# Reading a nanobody interface with a peptidyl-prolyl isomerase

The starting design is a nanobody (VHH) that rests all three of its binding loops (CDRs) against the target, a peptidyl-prolyl cis-trans isomerase from Pseudomonadota. Nothing was measured: every structure and outcome here is a computer prediction.

Starting design: EVQLVESGGGLVQPGGSLRLSCAASGRVLIIANMAWYRQAPGKGRELVAGISLLGARKYADSVKGRFTISRDNAKNTLYLQMNSLRPEDTAVYYCAAVTYDDRTGFGFEEEDFAYWGQGTLVTVSS

Target: MKELPVDQGTRVTLHFALKFSDGEVIDSTFEKEPATLEIGDDNLPENFEAYLMGMKAGDRNSYEVPPEKAFGQHNPNNVQTFKRSEFSADMVLEKGVMISFADARQSELPGVVSRVEGDQVEVDFNHPLAGRTLTFEVEIIDVEPVGQSH

The predicted pose of the binder on its target:
């Protein structure tokens, strides 16, 4: 039987899990149906997709994914300070509250309040998983050529 | 504690396209699974498509090849691109989500989601 490796032009059926370094599960398909994706279709982030390349049906691997390949380094320049007056008066602003900025430059970007001191509100626009090394577990179930499936 | 607001619904002719968006706000550190559900008049609410944090996707058979779910993790925004719309796609479309802290599983069943939007109406008619 010819075993097709994961490569450009393949459809891959797989189980995966994303975990914190202590093993706590962030995302997983193992408790449910496996995922199906086509390589290059932007379903899986490019850096995670790269770990699949060359794997074959039946293969299992576990990868340590550094922040720069996962959700990014935590960038202090993505932490901004606003005055309380820039928010609506009835908005609850405390650490951990996620808010969306309509008047931030080019963005309707969500940010998370990281600190409130007096009339100053610090908002962190980094992804919540930024700066984290994560574990990516993969089990390849099937690999087939694109255009052979319906 | 998480609020979901859908947008992008409207009236469109058969064969047309619409793009739905859902913005999440409130006390959220990590949103895990998100999904689009829909409810047509006189019918129960059904899964249209679901997506996990890392991008595992599930589609209802009736929409495969026509609808594409996506999410922007930086913006905590969920999208549904609806192409080749048919009259039977007429429904109120709901955004659903569950946070990392609130989840009890990793599925896309209705009971897996803790937060729901108020819905946006999509009408497909001549």

Numbering is sequential along each chain, not by an antibody scheme. In CDR2, L54 sits in a hydrophobic pocket formed by target F16, L18, L44, P45, F48 and F136, while S52 hydrogen-bonds to target D27. CDR1 runs along target V97 and M98, and CDR3 covers target I26 and its neighbors.

Each design mutates the best binder so far, the incumbent, and is compared with it. Mutations carry forward only when a design becomes the incumbent.

## Design 1

What does V28→W/L54→F/F106→K, one mutation in each CDR, do?

Result: Predicted affinity falls sharply. V28 originally touches target M98, L54 fills the pocket, and F106 lies against target V25 and nearby residues. The mutant cannot be placed reliably, and no single mutation can be blamed.

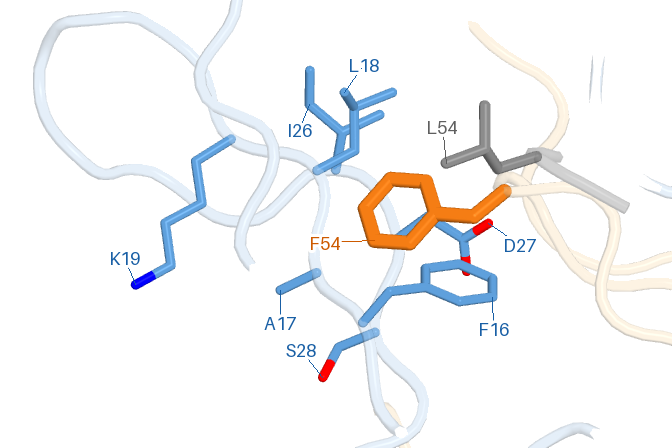
L54→F overlaid on the earlier pose, with the old side chain gray, the new one orange, and target residues including F16, L18 and D27 blue. Throughout, dashed lines are the polar contacts of just the one model drawn; the text follows the consensus of the predictions, so the two can differ.

## Design 2

How does L53→N/R57→K/G107→L fare?

Result: It is strongly disfavored by the calculation. In the incumbent's CDR2, L53 contacts target D27 and F71, and R57 hydrogen-bonds to target N43. G107 in CDR3 only grazes target K32. The mutant has no dependable pose, and the three effects cannot be separated.

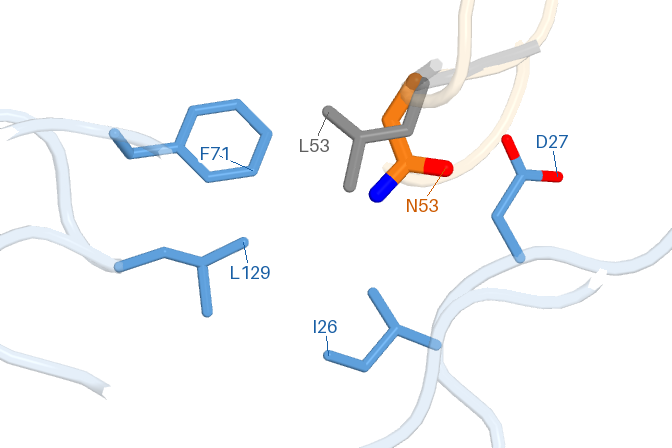
L53→N overlaid on the earlier pose, with target I26, D27, F71 and L129.

## Design 3

What follows from G26→D/L29→F/G55→N?

Result: The design is predicted to bind far worse. In CDR1, G26 originally shares a backbone hydrogen bond with target M98 and L29 brushes target P128, while G55 in CDR2 skims target D27 and N43. Replacing glycines may distort the loops, but the mutant's placement is too uncertain to tell.

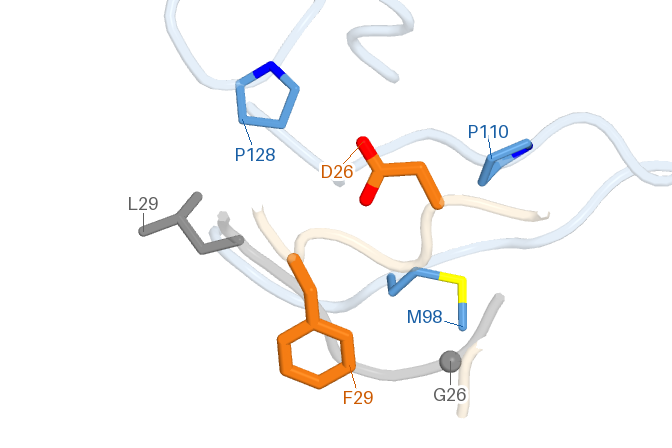
L29→F and G26→D, with target M98, P110 and P128.

## Design 4

What happens with L54→G alone?

Result: It is computed to be highly unfavorable. Glycine has no side chain to put in the pocket, and no convincing complex emerges. Losing leucine's buried hydrophobic surface is the likely cause.

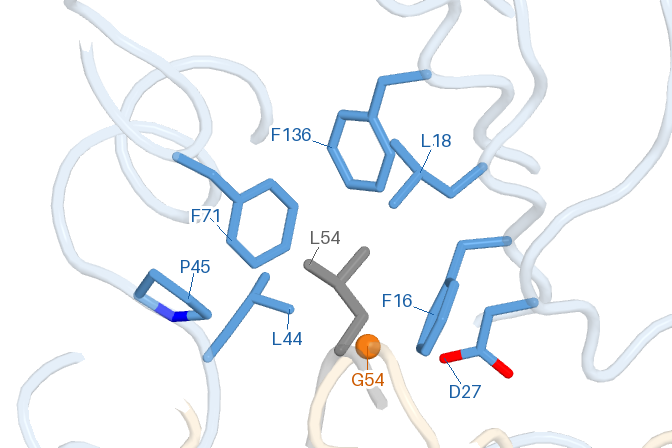
L54→G overlaid on the earlier pose, with target F16, L18, P45 and F136.

## Design 5

How does L54→I, which swaps leucine for its isomer, compare?

Result: Predicted affinity drops steeply, and the pose is again uncertain. Isoleucine matches leucine in size and is also hydrophobic, but branches nearer the backbone. This suggests that the pocket selects for shape too.

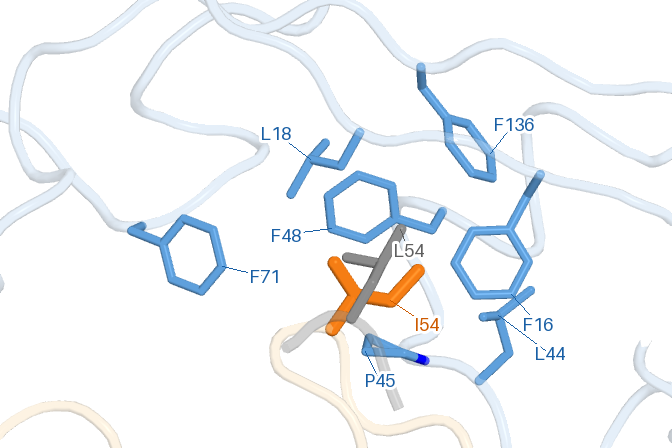
L54→I, with target F16, L18, F48 and F136.

## Design 6

What is the effect of N33→Y in CDR1?

Result: It is predicted to be deleterious. Asparagine scarcely reaches target D27 and K32, whereas tyrosine lies against D27 and hydrogen-bonds to it and to the target S28 backbone. However, L54 loses contact with target L44, R57 its bond to the target N43 backbone, and R103 its packing against target I26. These losses may outweigh the local gain.

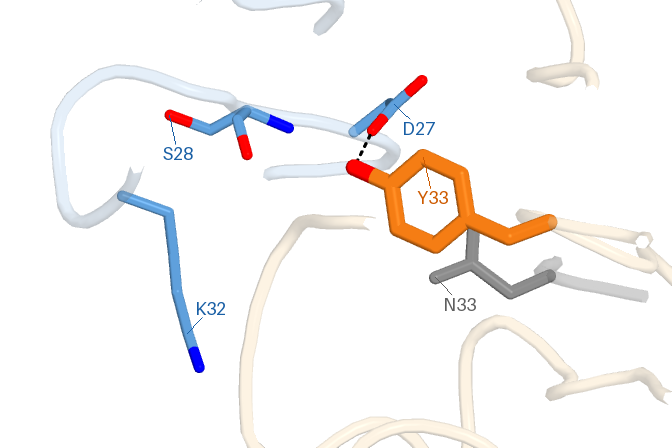
N33→Y, with target D27, S28 and K32.

## Design 7

Where does A32→V/N33→R/R103→M stand?

Result: Predicted affinity rises, and this design becomes the incumbent. In CDR1, V32 meets target I26 and D27, where alanine had no steady contact. R33 forms a salt bridge with target D27 and a hydrogen bond to the S28 backbone. In CDR3, M103 gives up arginine's bonds to the backbone of target V25 and I26. The new CDR1 contacts plausibly help, but no mutation is tested alone.

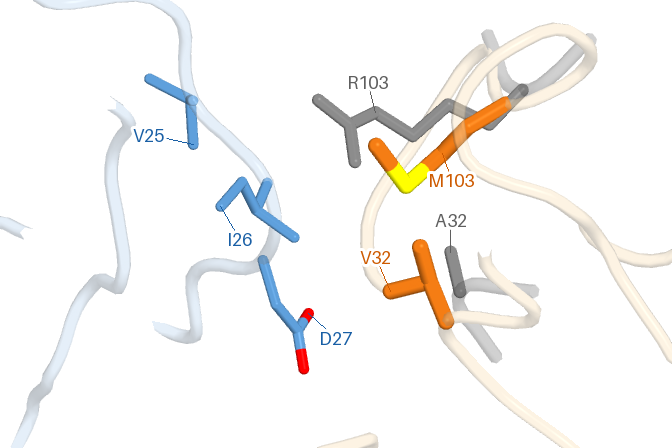
R103→M and A32→V, with target V25, I26 and D27.

## Design 8

What does Y100→L do in CDR3?

Result: It is predicted to be neutral and is not kept. Tyrosine contacts target F20 and I26 and hydrogen-bonds to E24; leucine retains only F20. V32 and R33 also lose interactions with target D27, while framework K75 gains target E108. The contacts do not explain why the losses cost so little.

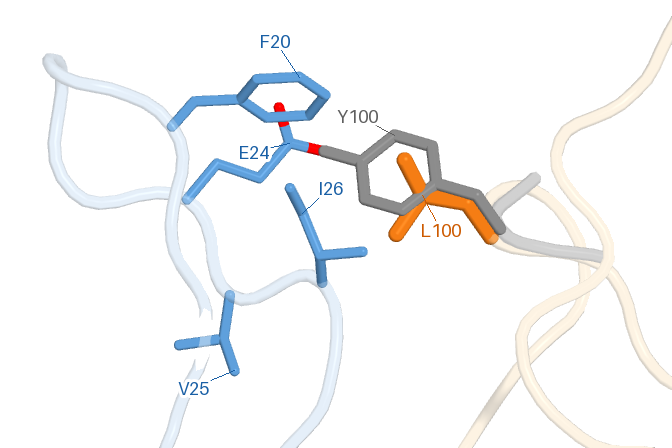
Y100→L, with target F20, E24 and I26.

## Design 9

How does V32→Y turn out?

Result: The calculation strongly disfavors it. Valine fits against target I26 and D27, and the much larger tyrosine probably lacks room, although there is no trustworthy pose to confirm this.

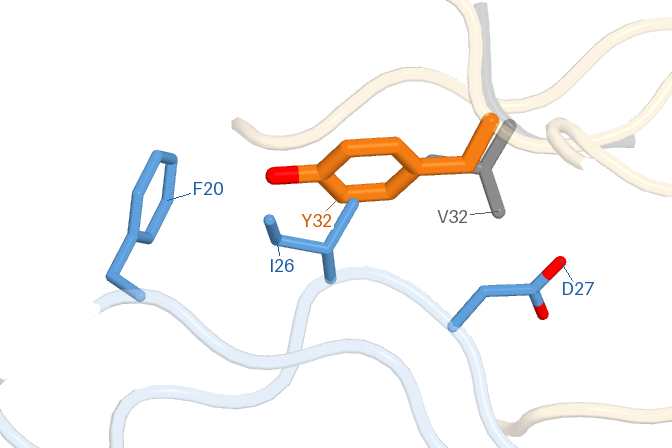
V32→Y, with target F20, I26 and D27.

## Design 10

What about Y100→N?

Result: The design is predicted to bind worse. Short, polar asparagine hardly reaches target F20, E24 or I26. Since leucine is tolerated, hydrophobic contact with F20 seems more valuable than the hydrogen bond to E24.

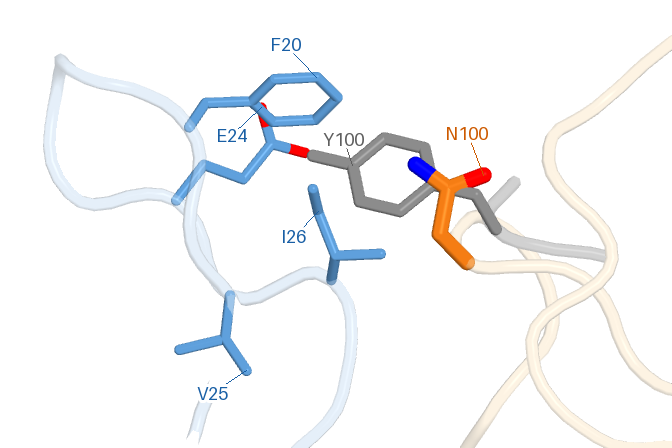
Y100→N, with target F20, E24 and I26.

## Design 11

What does L54→F do on its own?

Result: It is predicted to be strongly deleterious. Phenylalanine still occupies the pocket, trading target P45 for L44, but R33 and R57 lose hydrogen bonds to target S28 and N43, respectively. The bulkier ring may keep the loops from seating closely.

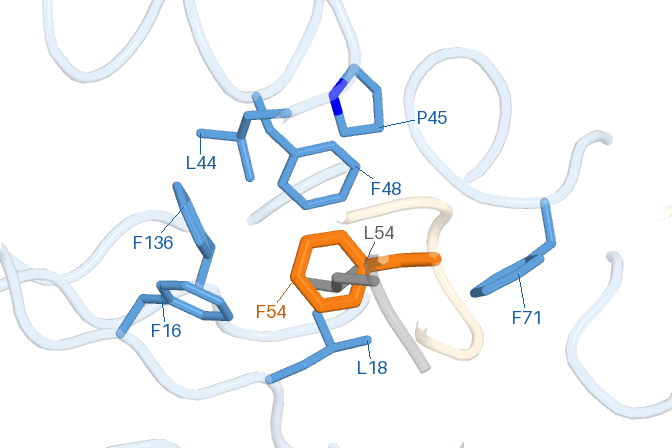
L54→F, with target F16, L18, L44, P45 and F48.

## Design 12

How does L29→G in CDR1 compare?

Result: It is computed to be favorable and joins the incumbent. Both residues merely brush target P128. Elsewhere, R27 gains target V97 and M103 gains target I26, while V32 leaves target D27 and both R33 and Y100 lose hydrogen bonds. These mixed changes offer no clear explanation; glycine may let the loop settle more easily.

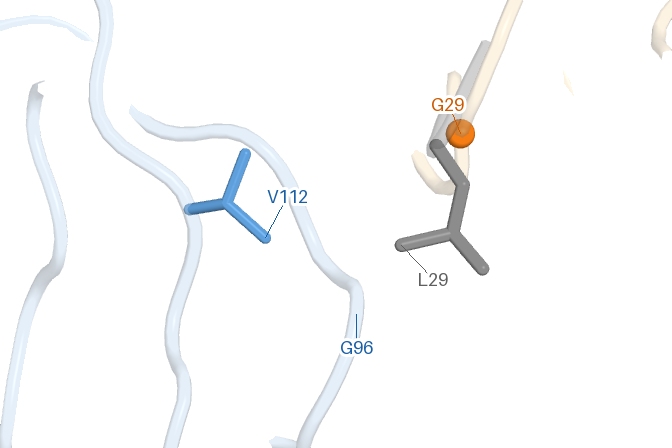
L29→G, with target G96 and V112.

## Design 13

What follows from G29→R?

Result: Predicted affinity falls. Arginine, like glycine, only grazes target P128, and R27 loses its contact with target V97. This fits the idea that position 29 acts through loop shape.

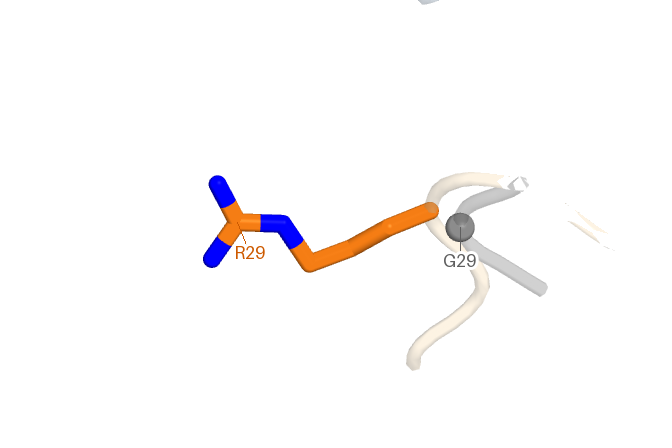
G29→R, with no target residue near enough to draw.

## Design 14

What is the effect of V28→T?

Result: Predicted affinity is about the same, so valine stays. Both residues rest against target M98, and their similar branched shape appears sufficient despite threonine's hydroxyl.

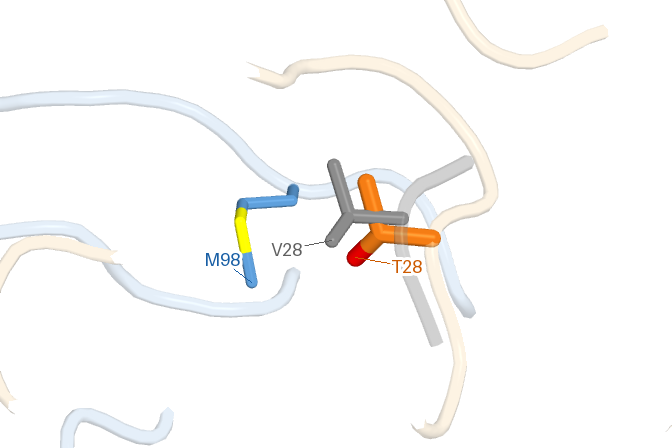
V28→T, with target M98.

## Design 15

How does Y100→I fare?

Result: It is computed to be unfavorable. Isoleucine touches target F20 and I26 just as tyrosine does, so the contacts do not account for this. Leucine's neutrality in an earlier incumbent hints that shape matters alongside hydrophobicity.

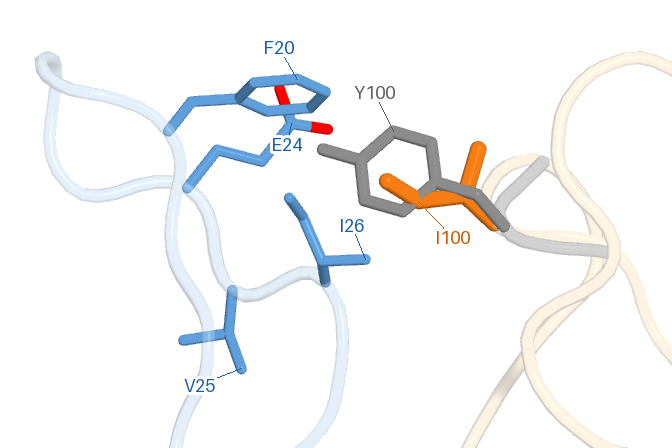
Y100→I, with target F20, E24 and I26.

## Design 16

What happens with F106→E in CDR3?

Result: The mutation is predicted to be neutral, and phenylalanine stays. Glutamate gives up target V25 and D27, keeps S28 and E31, and adds hydrogen bonds to target S28 and the backbone of F30 and E31. These bonds may offset the lost packing and the repulsion from nearby E31.

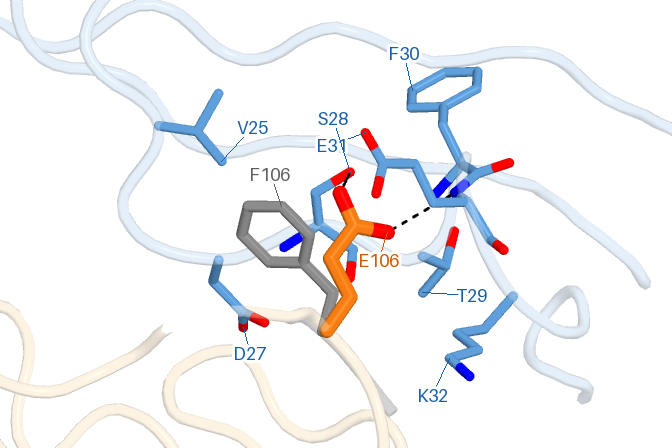
F106→E, with target V25, S28, F30 and E31.

## Design 17

What does R27→Q do in CDR1?

Result: The calculation neither favors nor disfavors it, so arginine remains. Glutamine loses the salt bridge to target E94, but keeps the hydrogen bond to the target K95 backbone and the contact with V97, and adds G96. The salt bridge therefore looks dispensable.

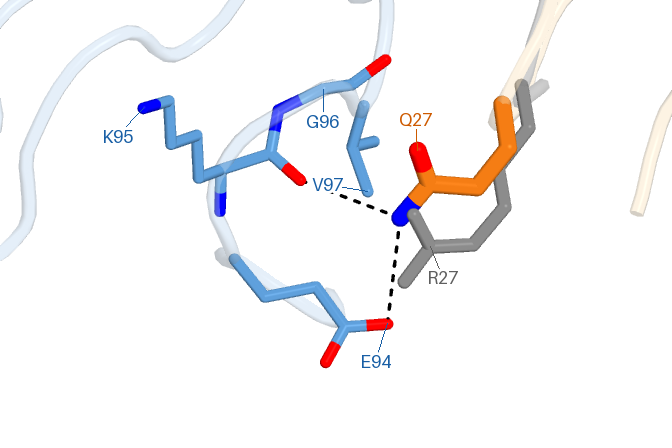
R27→Q, with target E94, K95, G96 and V97.

## Design 18

How does S52→R in CDR2 turn out?

Result: The design is predicted to bind better and becomes the incumbent. Serine by now only skims target F16 and D27. Arginine lies along target D27 and T29, forms a salt bridge with D27 and hydrogen-bonds to the S28 backbone. Its reach and positive charge probably suit this acidic spot.

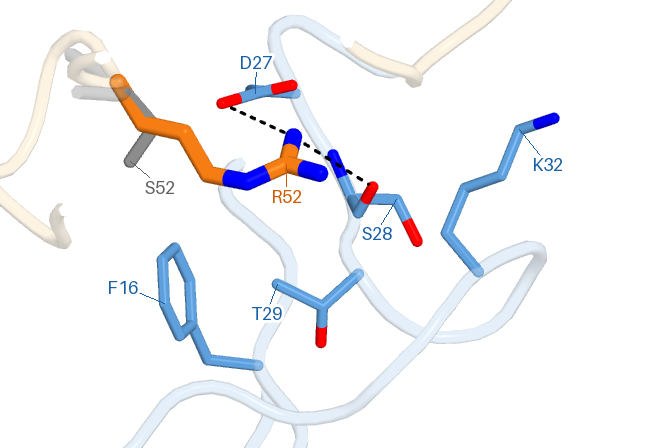
S52→R, with target D27, S28 and T29.

## What the target wants

The best design carries L29→G/A32→V/N33→R/S52→R/R103→M. It is predicted to bind far better than the start, with a confidently modelled interface.

Final design: EVQLVESGGGLVQPGGSLRLSCAASGRVGIIVRMAWYRQAPGKGRELVAGIRLLGARKYADSVKGRFTISRDNAKNTLYLQMNSLRPEDTAVYYCAAVTYDDMTGFGFEEEDFAYWGQGTLVTVSS

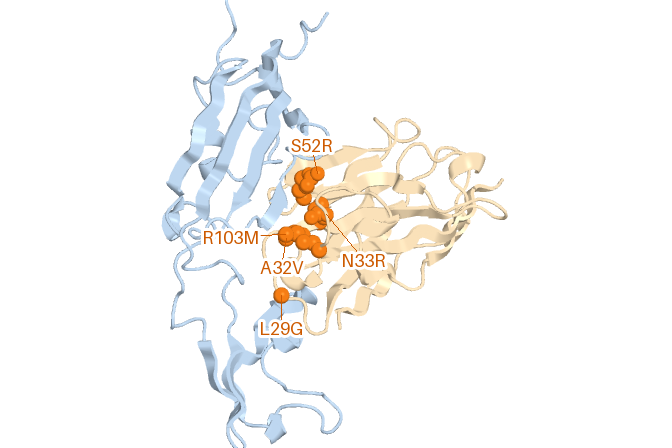
The final complex, with the target pale blue, the binder pale orange, and side chains that differ from the start as orange spheres.

The predictions favor leucine at binder position 54, in the pocket of target F16, L18, P45, F48 and F136. Glycine, isoleucine and phenylalanine are all strongly disfavored there.

Around target D27, they favor long, positive side chains. R52 is supported on its own, whereas R33 is supported only together with V32 and M103. Position 32 appears to need a compact side chain against target I26, and tyrosine is disfavored at both 32 and 33.

In CDR1, glycine is favored over leucine or arginine at 29, and valine or threonine at 28 serves against target M98. At binder position 100, tyrosine or leucine suits target F20, while asparagine and isoleucine are best avoided. Binder positions 27 and 106 accept glutamine and glutamate, respectively. Throughout, the predictions favor side chains whose shape fits their site, and added contacts alone do not guarantee a gain.